# Designing an antibody against a Brevibacillus DUF3349 domain-containing protein

Target, the DUF3349 domain-containing protein (residues unprefixed): MSEKHASSLKSTYILLDKAFPNGIDERHYFSLLKVLYEHLSDRNLAEVISKVSGKAESIVLNDIYKVAANIVTCEEVPTVIEMLNFCGFSKWIEEE

Starting antibody Fv (heavy chain H: and light chain L:, each numbered sequentially): VH: EVQLVESGGGLVQPGGSLRLSCAASGYTFSSYSIHWVRQAPGKGLEWIGGINPKLGRTIFSPKFKGRFTISADTSKNTAYLQMNSLRAEDTAVYYCARVNSDQGFAYWGQGTLVTVSS VL: DIQMTQSPSSLSASVGDRVTITCRASSSIDSQFLHWYQQKPGKAPKLLIYSASKLASGVPSRFSGSRSGTDFTLTISSLQPEDFATYYCQQAYTGFTFGQGTKVEIK

A model of the two together, with the target as the first chain:
């Protein structure tokens, strides 16, 4: 119960821990950014992905801009969506 | 060739239980989720839920959460639908289907009929 | 959950007619999460169109799909006798939700 009151990003960390328990692999990285881009601010997304992936926040922010500009290919978006659905994605969307 | 074969359907009394099986072949079982869809006589398709074998996680349509559970045995390439406290409205053909990465349900079994009647 | 409302519920048409079936999503979804299925009596559903507009393997070119806002459309340009079936749309963004189906009968 205390975790629900800790931070606005707590539910996002829980979602990602369930979907990527061993970290975010390169196959899914850009597609995950594209999926979450629709639901989080650039700054919040960069912070969350930086902590989960170990990449510097500035690098993640630049990668977010590449996704937004369609510079990188995100062919795994349906796969990532389905993975997230098994981890509470529908409820997570409702709480944002 | 990808194949899905359902089994375990039959006649069951109200309040009873039944376990359906979906035997999968022709692909790496753990790489794709398997979903259960039912269709009551003369009615439309209704998604029940699914299992992701790699994550070891299930998902359910809100309607079915509680009475039905889904599991898999990766050593047998088989997914299961456990149905409890069955009611007459659970009478349907039950399909399993496999999700492709960029398409919905690309592969379906032939279906197995469950009849819940006194 | 995202609800999918199909119209019409049924229709009768002659061989050669152009048939249009519409599926409306209760909230906006990307085209890549909208699929169409064909189901003939006594058979399992068959994937017909995926990602709103892409034909599944072996599907004749008389079938097409399109999107306008929250409305997705399946079109059969020239109805053939083998197209007698029920058609379902499906969203695959949050879980899976089928439309209630559209039965196409040949006059």
């Amino acid at each position: 119960m205390s975790e629900k009151h800790a931070s606005s990003l707590k539910s996002t960390y829980i979602l990602l821990d369930k979907a990527f328990p061993n970290g975010i692999d390169e196959r899914h990285y850009f597609s995950l950014l594209k999926v979450l881009y629709e639901h989080l601010s650039d700054r919040n997304l960069a912070e969350v992905i930086s902590k989960v992936s170990g990449k510097a926040e500035s690098i993640v922010l630049n990668d977010i801009y590449k996704v937004a500009a369609n510079i990188v290919t995100c062919e795994e978006v349906p796969t990532v969506i389905e993975m997230l659905n098994f981890c509470g994605f529908s409820k997570w969307i409702e709480e944002e | 060739e990808v194949q899905l074969v359902e089994s375990g359907g039959g006649l069951v009394q109200p309040g009873g239980s039944l376990r359906l099986s979906c035997a999968a072949s022709g692909y790496t079982f753990s790489s794709y989720s398997i979903h259960w869809v039912r269709q009551a006589p003369g009615k439309g398709l209704e998604w029940i839920g699914g299992i992701n074998p790699k994550l070891g996680r299930t998902i359910f349509s809100p309607k079915f959460k509680g009475r039905f559970t889904i599991s898999a045995d990766t050593s047998k390439n088989t997914a299961y639908l456990q149905m409890n406290s069955l009611r007459a409205e659970d009478t349907a053909v039950y399909y399993c289907a496999r999700v492709n990465s960029d398409q919905g349900f690309a592969y379906w079994g032939q279906g197995t009929l469950v009849t819940v009647s006194s | 959950d995202i609800q999918m409302t199909q119209s019409p519920s049924s229709l009768s048409a002659s061989v050669g007619d152009r048939v249009t079936i519409t599926c409306r999503a209760s909230s906006s979804i990307d085209s890549q999460f909208l699929h169409w299925y064909q189901q003939k009596p006594g058979k399992a559903p068959k994937l017909l169109i995926y990602s709103a507009s892409k034909l599944a393997s072996g599907v004749p070119s008389r079938f097409s799909g399109s999107r306008s806002g929250t409305d997705f459309t399946l079109t059969i340009s020239s109805l053939q006798p083998e197209d007698f079936a029920t058609y379902y749309c499906q969203q695959a963004y949050t879980g899976f939700t089928f439309g209630q189906g559209t039965k196409v009968e040949i006059k």

Every structure and outcome here comes from computational prediction, and none has been measured in an experiment.

## Step 1: H:I51N and H:N52I

Q: In CDR-H2, H:N52 rests against the target's F86, while H:I51 only grazes it. What happens if the two trade side chains?

A: The variant ranks far lower, with no reliable placement on the target, so the starting design stays. The swap may disturb the loop beside F86, though either replacement could be responsible.

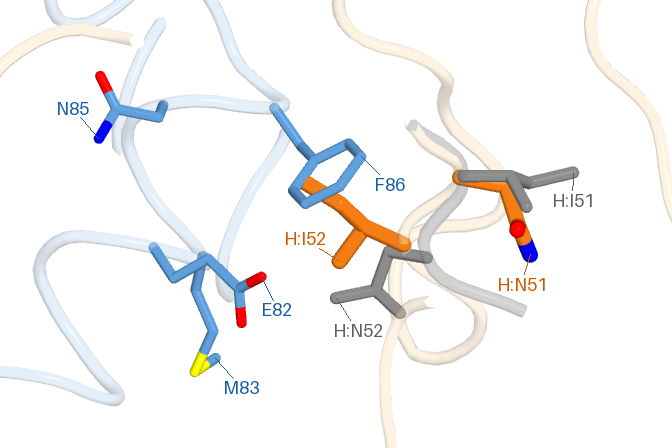
H:I51N and H:N52I overlaid on the earlier pose near E82, N85 and F86, with old side chains gray, new ones orange and target residues blue. The close-ups each come from a single predicted structure, whose polar contacts are dashed; the discussion ignores those that don't recur across predictions.

## Step 2: H:L55I and H:I59S

Q: Also in CDR-H2, H:L55 touches M83, and H:I59 lies against N85 and F86. How do isoleucine and serine fare in their places?

A: Binding is predicted to be much worse, and both are dropped. The model finds no convincing complex. Serine offers less surface, and isoleucine branches closer to the backbone than leucine, so either might spoil the fit.

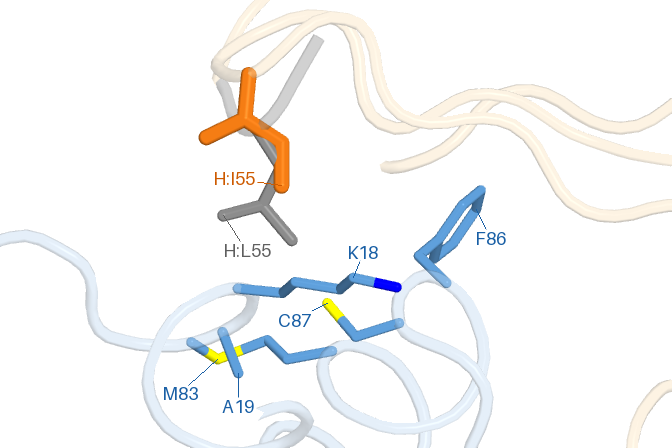
H:L55I overlaid on the earlier pose near K18, M83 and F86.

## Step 3: H:S33Y, H:I59L and L:A92I

Q: H:S33 in CDR-H1 hydrogen-bonds to E82 and touches F86, H:I59 meets N85 and F86, and L:A92 in CDR-L3 brushes I81. What do these replacements do?

A: They are predicted to diminish binding sharply and are discarded. No dependable structure emerges, but a tyrosine could well crowd the spot where a small serine reaches E82.

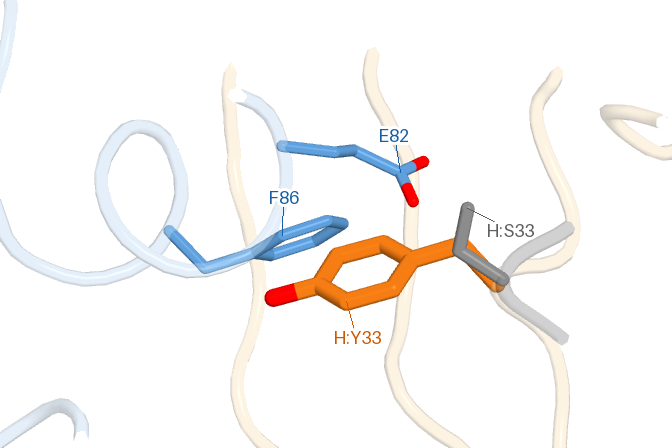
H:S33Y overlaid on the earlier pose beside E82 and F86.

## Step 4: H:R57Y, H:S101G and L:F96L

Q: H:R57 in CDR-H2 touches F86 and K18, whose positive charge it shares. H:S101 in CDR-H3 skims P78 and T79, and L:F96 in CDR-L3 has no lasting target contact. How does this combination rank?

A: It ranks lower, leaving the starting design in place. H:Y57 removes the charge conflict and adds C87, and H:L55 reaches P21. These contacts do not explain the decline; the other replacements may affect loop shape.

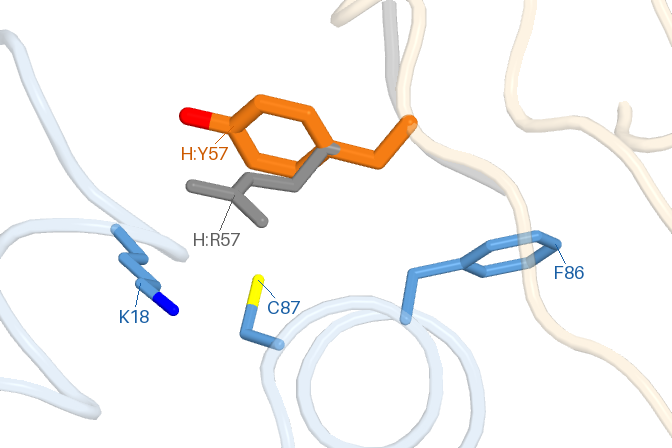
H:R57Y with K18, F86 and C87.

## Step 5: H:L55I and H:S101P

Q: H:L55 contacts M83, and H:S101 sits at the edge of P78 and T79. What follows from isoleucine and a rigid proline?

A: The modelled interaction gets weaker, so neither is kept. The antibody docks differently, with H:I55 on Y37 and H:P101 on V72 and T73. The altered loops may suit the original site less well.

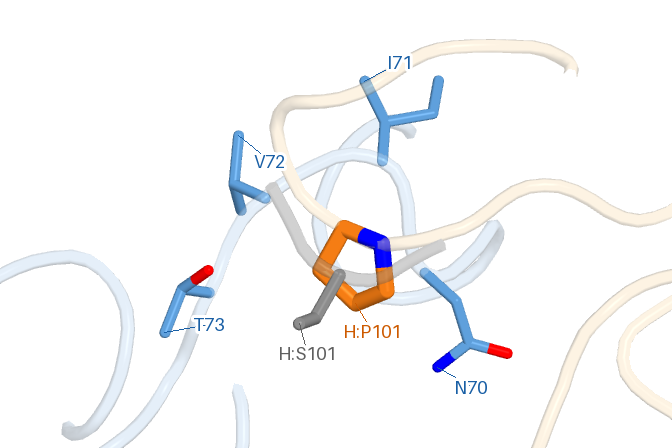
H:S101P near I71, V72 and T73, with the old binder overlaid on the new pose.

## Step 6: H:R57K, H:Q103E and L:S53T

Q: H:R57 lies against K18 and F86, while neither H:Q103 in CDR-H3 nor L:S53 in CDR-L2 steadily touches the target. Do these conservative replacements matter?

A: The ranking is essentially unchanged, and the starting design stays. H:K57 adds C87, H:S101 hydrogen-bonds to E82 and H:D102 meets P78, without a net benefit. H:E103 and L:T53 still make no steady contact.

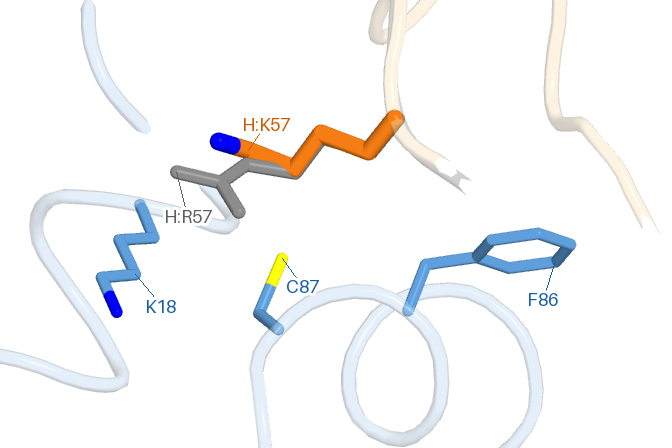
H:R57K beside K18, F86 and C87.

## Step 7: H:R57K and H:Q103L

Q: H:R57 touches K18 and F86, and H:Q103 has no regular partner. What if lysine comes with a leucine at H:103?

A: The variant is predicted to bind better and becomes the best design so far. H:K57 contacts F86 and C87 but no longer K18, H:L103 settles on P78 and E82, and L:F33 gains V77. Since the same lysine brought no net gain in step 6, the leucine's nonpolar contact with the target helix is the likelier cause.

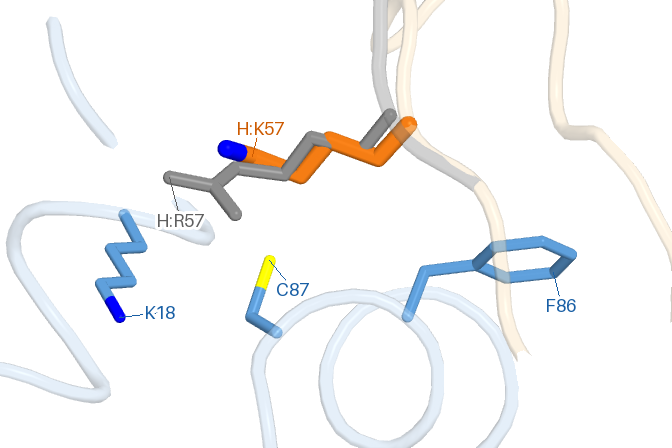
H:R57K shown with K18, F86 and C87.

## Step 8: H:T58L and L:T94N

Q: H:T58 in CDR-H2 has only slight contact with F86, and L:T94 in CDR-L3 leans on F89. How do leucine and asparagine compare?

A: The modelled interface deteriorates, so the step 7 design stays. H:L58 remains peripheral, while L:N94 loses F89 and merely brushes N85 and S90. A polar amide may be a poor match for this partly nonpolar patch.

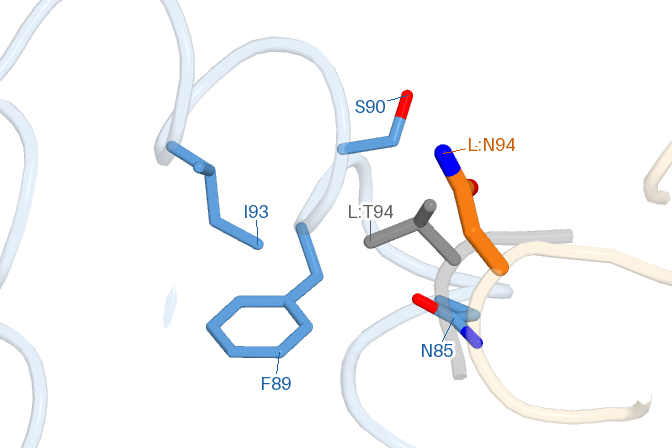
L:T94N with N85, F89, S90 and I93.

## Step 9: H:V99T and L:T94V

Q: H:V99 in CDR-H3 grazes E82, and L:T94 touches F89. What comes of exchanging these similarly shaped side chains?

A: The pair is predicted to boost binding, and both are carried forward. L:V94 covers F89, S90 and I93, while H:T99 still only grazes E82. Putting a methyl in place of the hydroxyl at L:94 probably suits this patch, although it is not tested alone.

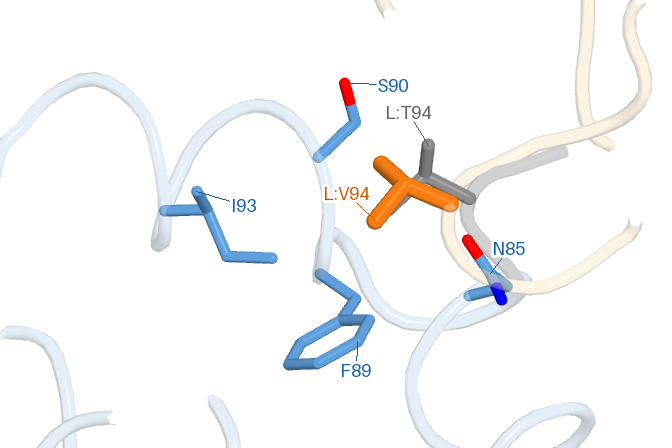
L:T94V with N85, F89, S90 and I93.

## Step 10: H:G50H and H:L55I

Q: H:G50 in CDR-H2 lies just within reach of F86, and H:L55 touches M83. How does the design respond to histidine and isoleucine?

A: It ranks far below the best design so far, and both are dropped. Its placement is uncertain; there may be no room for a ring where glycine sits.

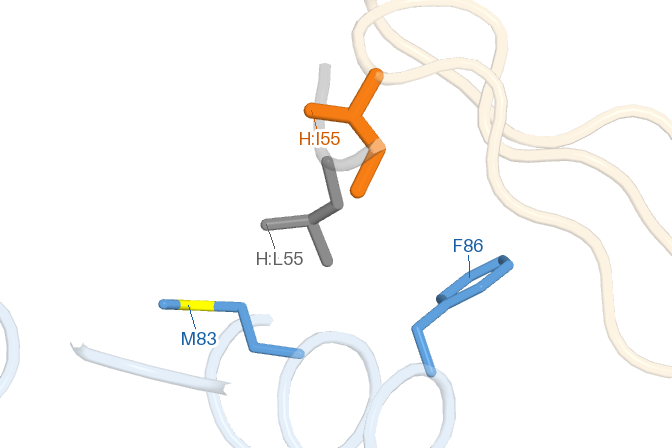
H:L55I beside M83 and F86.

## Step 11: H:G50T and L:Y93D

Q: H:G50 brushes F86. L:Y93 in CDR-L3 hydrogen-bonds to H39, lies against I81 and F89, and bonds to N85 through the backbone. What do threonine and aspartate do here?

A: Predicted binding is far worse, with no trustworthy complex, and the step 9 design stays. Aspartate would put a short, charged side chain where a ring covers nonpolar residues, and threonine may add crowding.

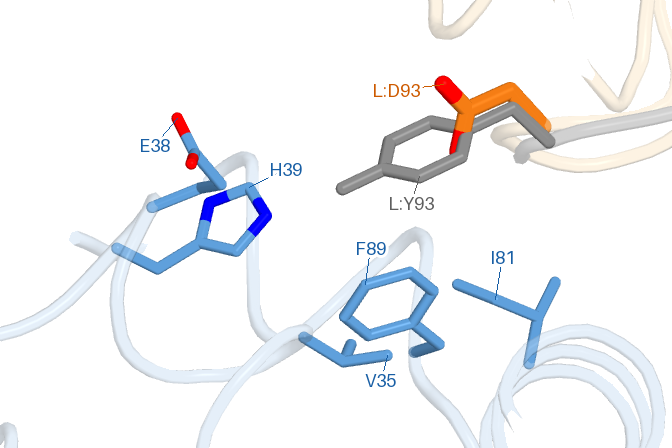
L:Y93D overlaid on the earlier pose near H39, I81 and F89.

## Step 12: H:K57E, H:L103S and L:Y93R

Q: H:K57 contacts F86 and C87, H:L103 touches E82, and L:Y93 engages H39, I81, N85 and F89. What is the effect of this polar trio?

A: The modelled interaction gets much weaker, and all three are discarded. H:E57 forms a salt bridge with K18, and H:S103 touches P78. L:R93 keeps I81 and N85 but loses H39 and F89, while the binder's contacts with M83 and V77 also go. The salt bridge and new hydrogen bonds to E82 and T79 apparently cannot offset these losses.

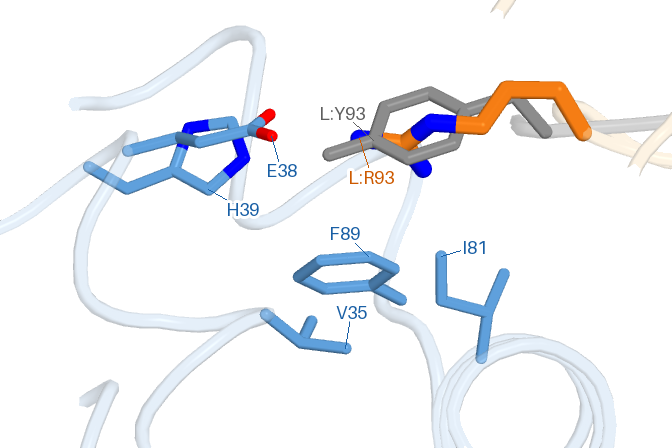
L:Y93R with E38, H39, I81 and F89.

## Step 13: H:N52S, H:I59N and L:G95L

Q: H:N52 touches F86, H:I59 meets N85 and F86, and L:G95 in CDR-L3 makes a backbone hydrogen bond to N85. How does this set fare?

A: The modelled interface improves, giving a new best design so far. H:S52 stays on F86, as does H:N59, which also hydrogen-bonds to the N85 backbone. L:L95 keeps its backbone bond and lies against N85 and S90. H:L55 gains F86 and H:L103 gains I81, though L:V94 leaves F89. A closer fit around N85 and F86 plausibly explains the gain, which cannot be assigned to one replacement.

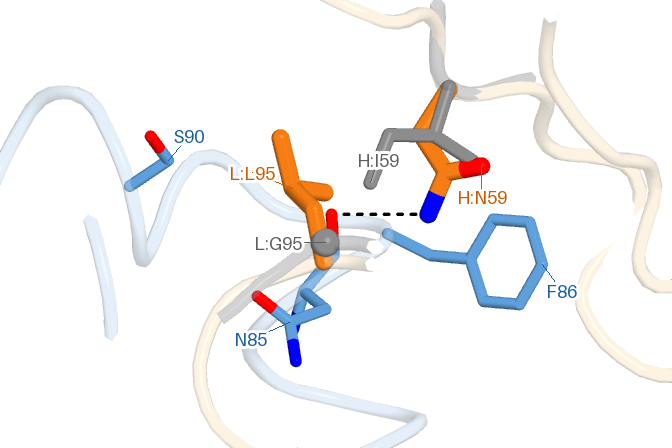
H:I59N and L:G95L with N85, F86 and S90.

## Step 14: H:D102L and L:F33I

Q: H:D102 in CDR-H3 skims P78, while L:F33 in CDR-L1 spans V77, P78 and I81. What happens with aliphatic side chains at both?

A: The variant is predicted to bind far worse and is set aside. H:L102 only brushes E75 and P78, L:I33 retains just P78, and H:L55 loses M83 and F86. Despite new polar contacts to K34 and C74, the broad aromatic ring seems hard to replace.

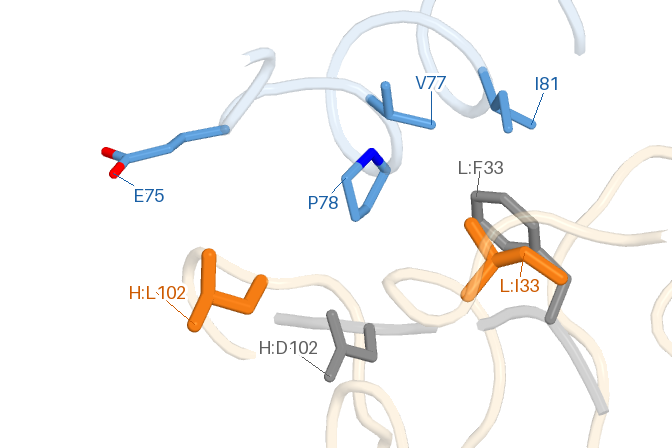
L:F33I and H:D102L with E75, V77, P78 and I81.

## Step 15: H:S52T and H:T58H

Q: H:S52 rests on F86, and H:T58 hardly reaches it. How do somewhat larger side chains perform?

A: They are predicted to diminish binding greatly, so the step 13 design stays. Both positions keep their contacts, but H:L55 comes off F86. Crowding in the loop is possible, though the contacts hardly account for so large a drop.

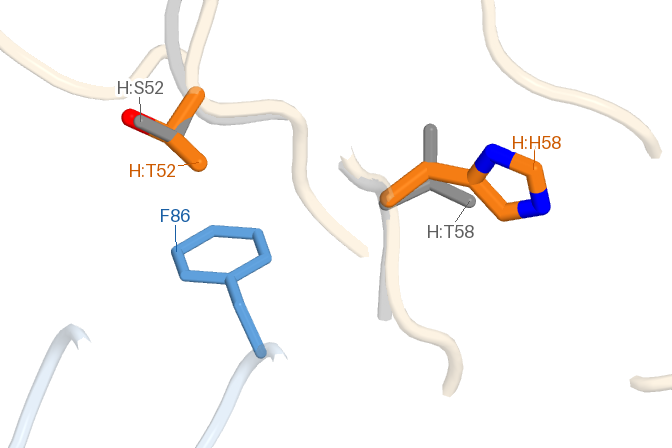
H:S52T and H:T58H beside F86.

## Step 16: H:G50I and H:N59F

Q: H:G50 grazes F86, and H:N59 touches it while bonding to the N85 backbone. What does added nonpolar bulk do?

A: The result ranks far lower and is not kept. The model cannot place it reliably. Phenylalanine cannot supply the side-chain hydrogen bond, and either replacement may crowd F86.

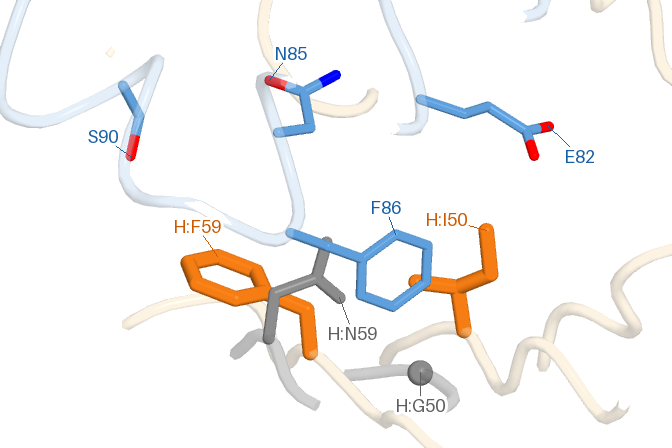
H:N59F and H:G50I with E82, N85, F86 and S90.

## Step 17: H:T58S, H:N59I and L:L95H

Q: H:T58 brushes F86, H:N59 engages N85 and F86, and L:L95 contacts N85 and S90. What if isoleucine returns alongside serine and histidine?

A: The modelled interaction weakens, and the step 13 design stays. H:S58 remains marginal, and H:I59 touches N85 and F86 without the hydrogen bond. L:H95 keeps S90 and its backbone bond but no longer lies against N85. H:L103 loses I81, while L:V94 regains F89. A looser hold on N85 is a likely cause.

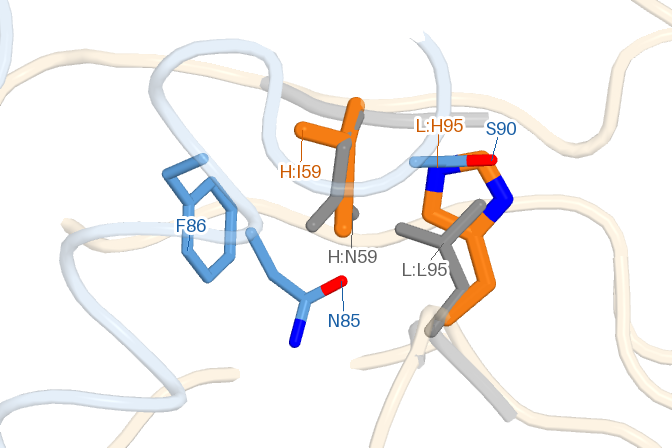
L:L95H and H:N59I with N85, F86 and S90.

## Step 18: H:S33I, H:G50S and H:L55I

Q: H:S33 bonds to E82 and touches F86, H:G50 grazes F86, and H:L55 covers M83 and F86. How do these replacements rank?

A: They rank far lower, yield no credible complex and are dropped. H:I33 lacks the hydroxyl for E82, and all three could disturb the fit around F86.

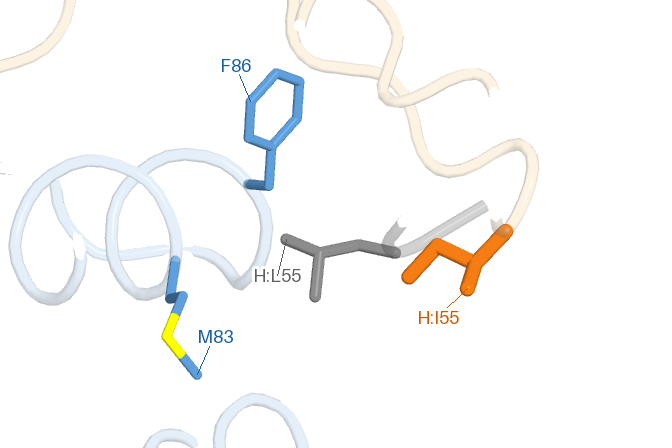
H:L55I overlaid on the earlier pose beside M83 and F86.

## The final design

The step 13 design is the overall best. It carries H:N52S, H:R57K, H:I59N, H:V99T, H:Q103L, L:T94V and L:G95L, and is predicted to bind far better than the start, with a confidently modelled interface.

Final sequence: VH: EVQLVESGGGLVQPGGSLRLSCAASGYTFSSYSIHWVRQAPGKGLEWIGGISPKLGKTNFSPKFKGRFTISADTSKNTAYLQMNSLRAEDTAVYYCARTNSDLGFAYWGQGTLVTVSS VL: DIQMTQSPSSLSASVGDRVTITCRASSSIDSQFLHWYQQKPGKAPKLLIYSASKLASGVPSRFSGSRSGTDFTLTISSLQPEDFATYYCQQAYVLFTFGQGTKVEIK

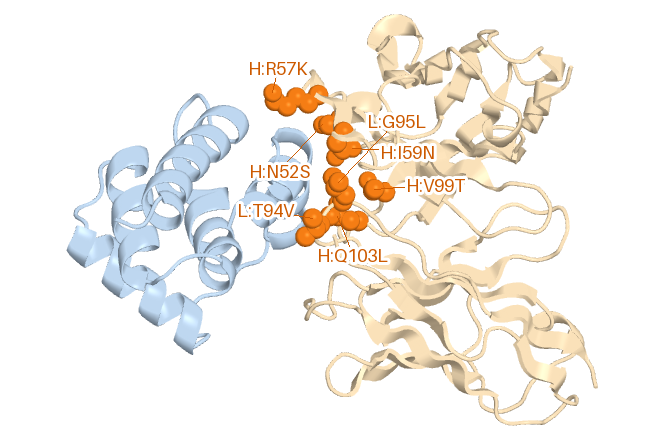
The final complex, with the target pale blue, the binder pale orange and side chains that differ from the start as orange spheres.

## What this target wants from a binder

The predictions favor a close fit along the helical surface from V77 to I93, centered on F86. Around that ring they favor small residues at H:33, H:50 and H:52, with the H:S33 hydroxyl bonding to E82. H:L55 covers M83 and F86, H:K57 reaches C87, and H:N59 bonds to the N85 backbone.

On either side, they favor nonpolar cover: aromatic L:F33 over V77, P78 and I81, H:L103 over P78, I81 and E82, and L:V94 and L:L95 around S90. Tyrosine at L:93 combines contact with I81 and F89 and a hydrogen bond to H39.

The predictions argue against any side chain at H:50, bulk at H:33, branching near the backbone at H:52 or H:55, replacing H:T58, and giving up the rings at L:33 or L:93, even where new salt bridges appear. Because every replacement is tested alongside others, these preferences remain inferences.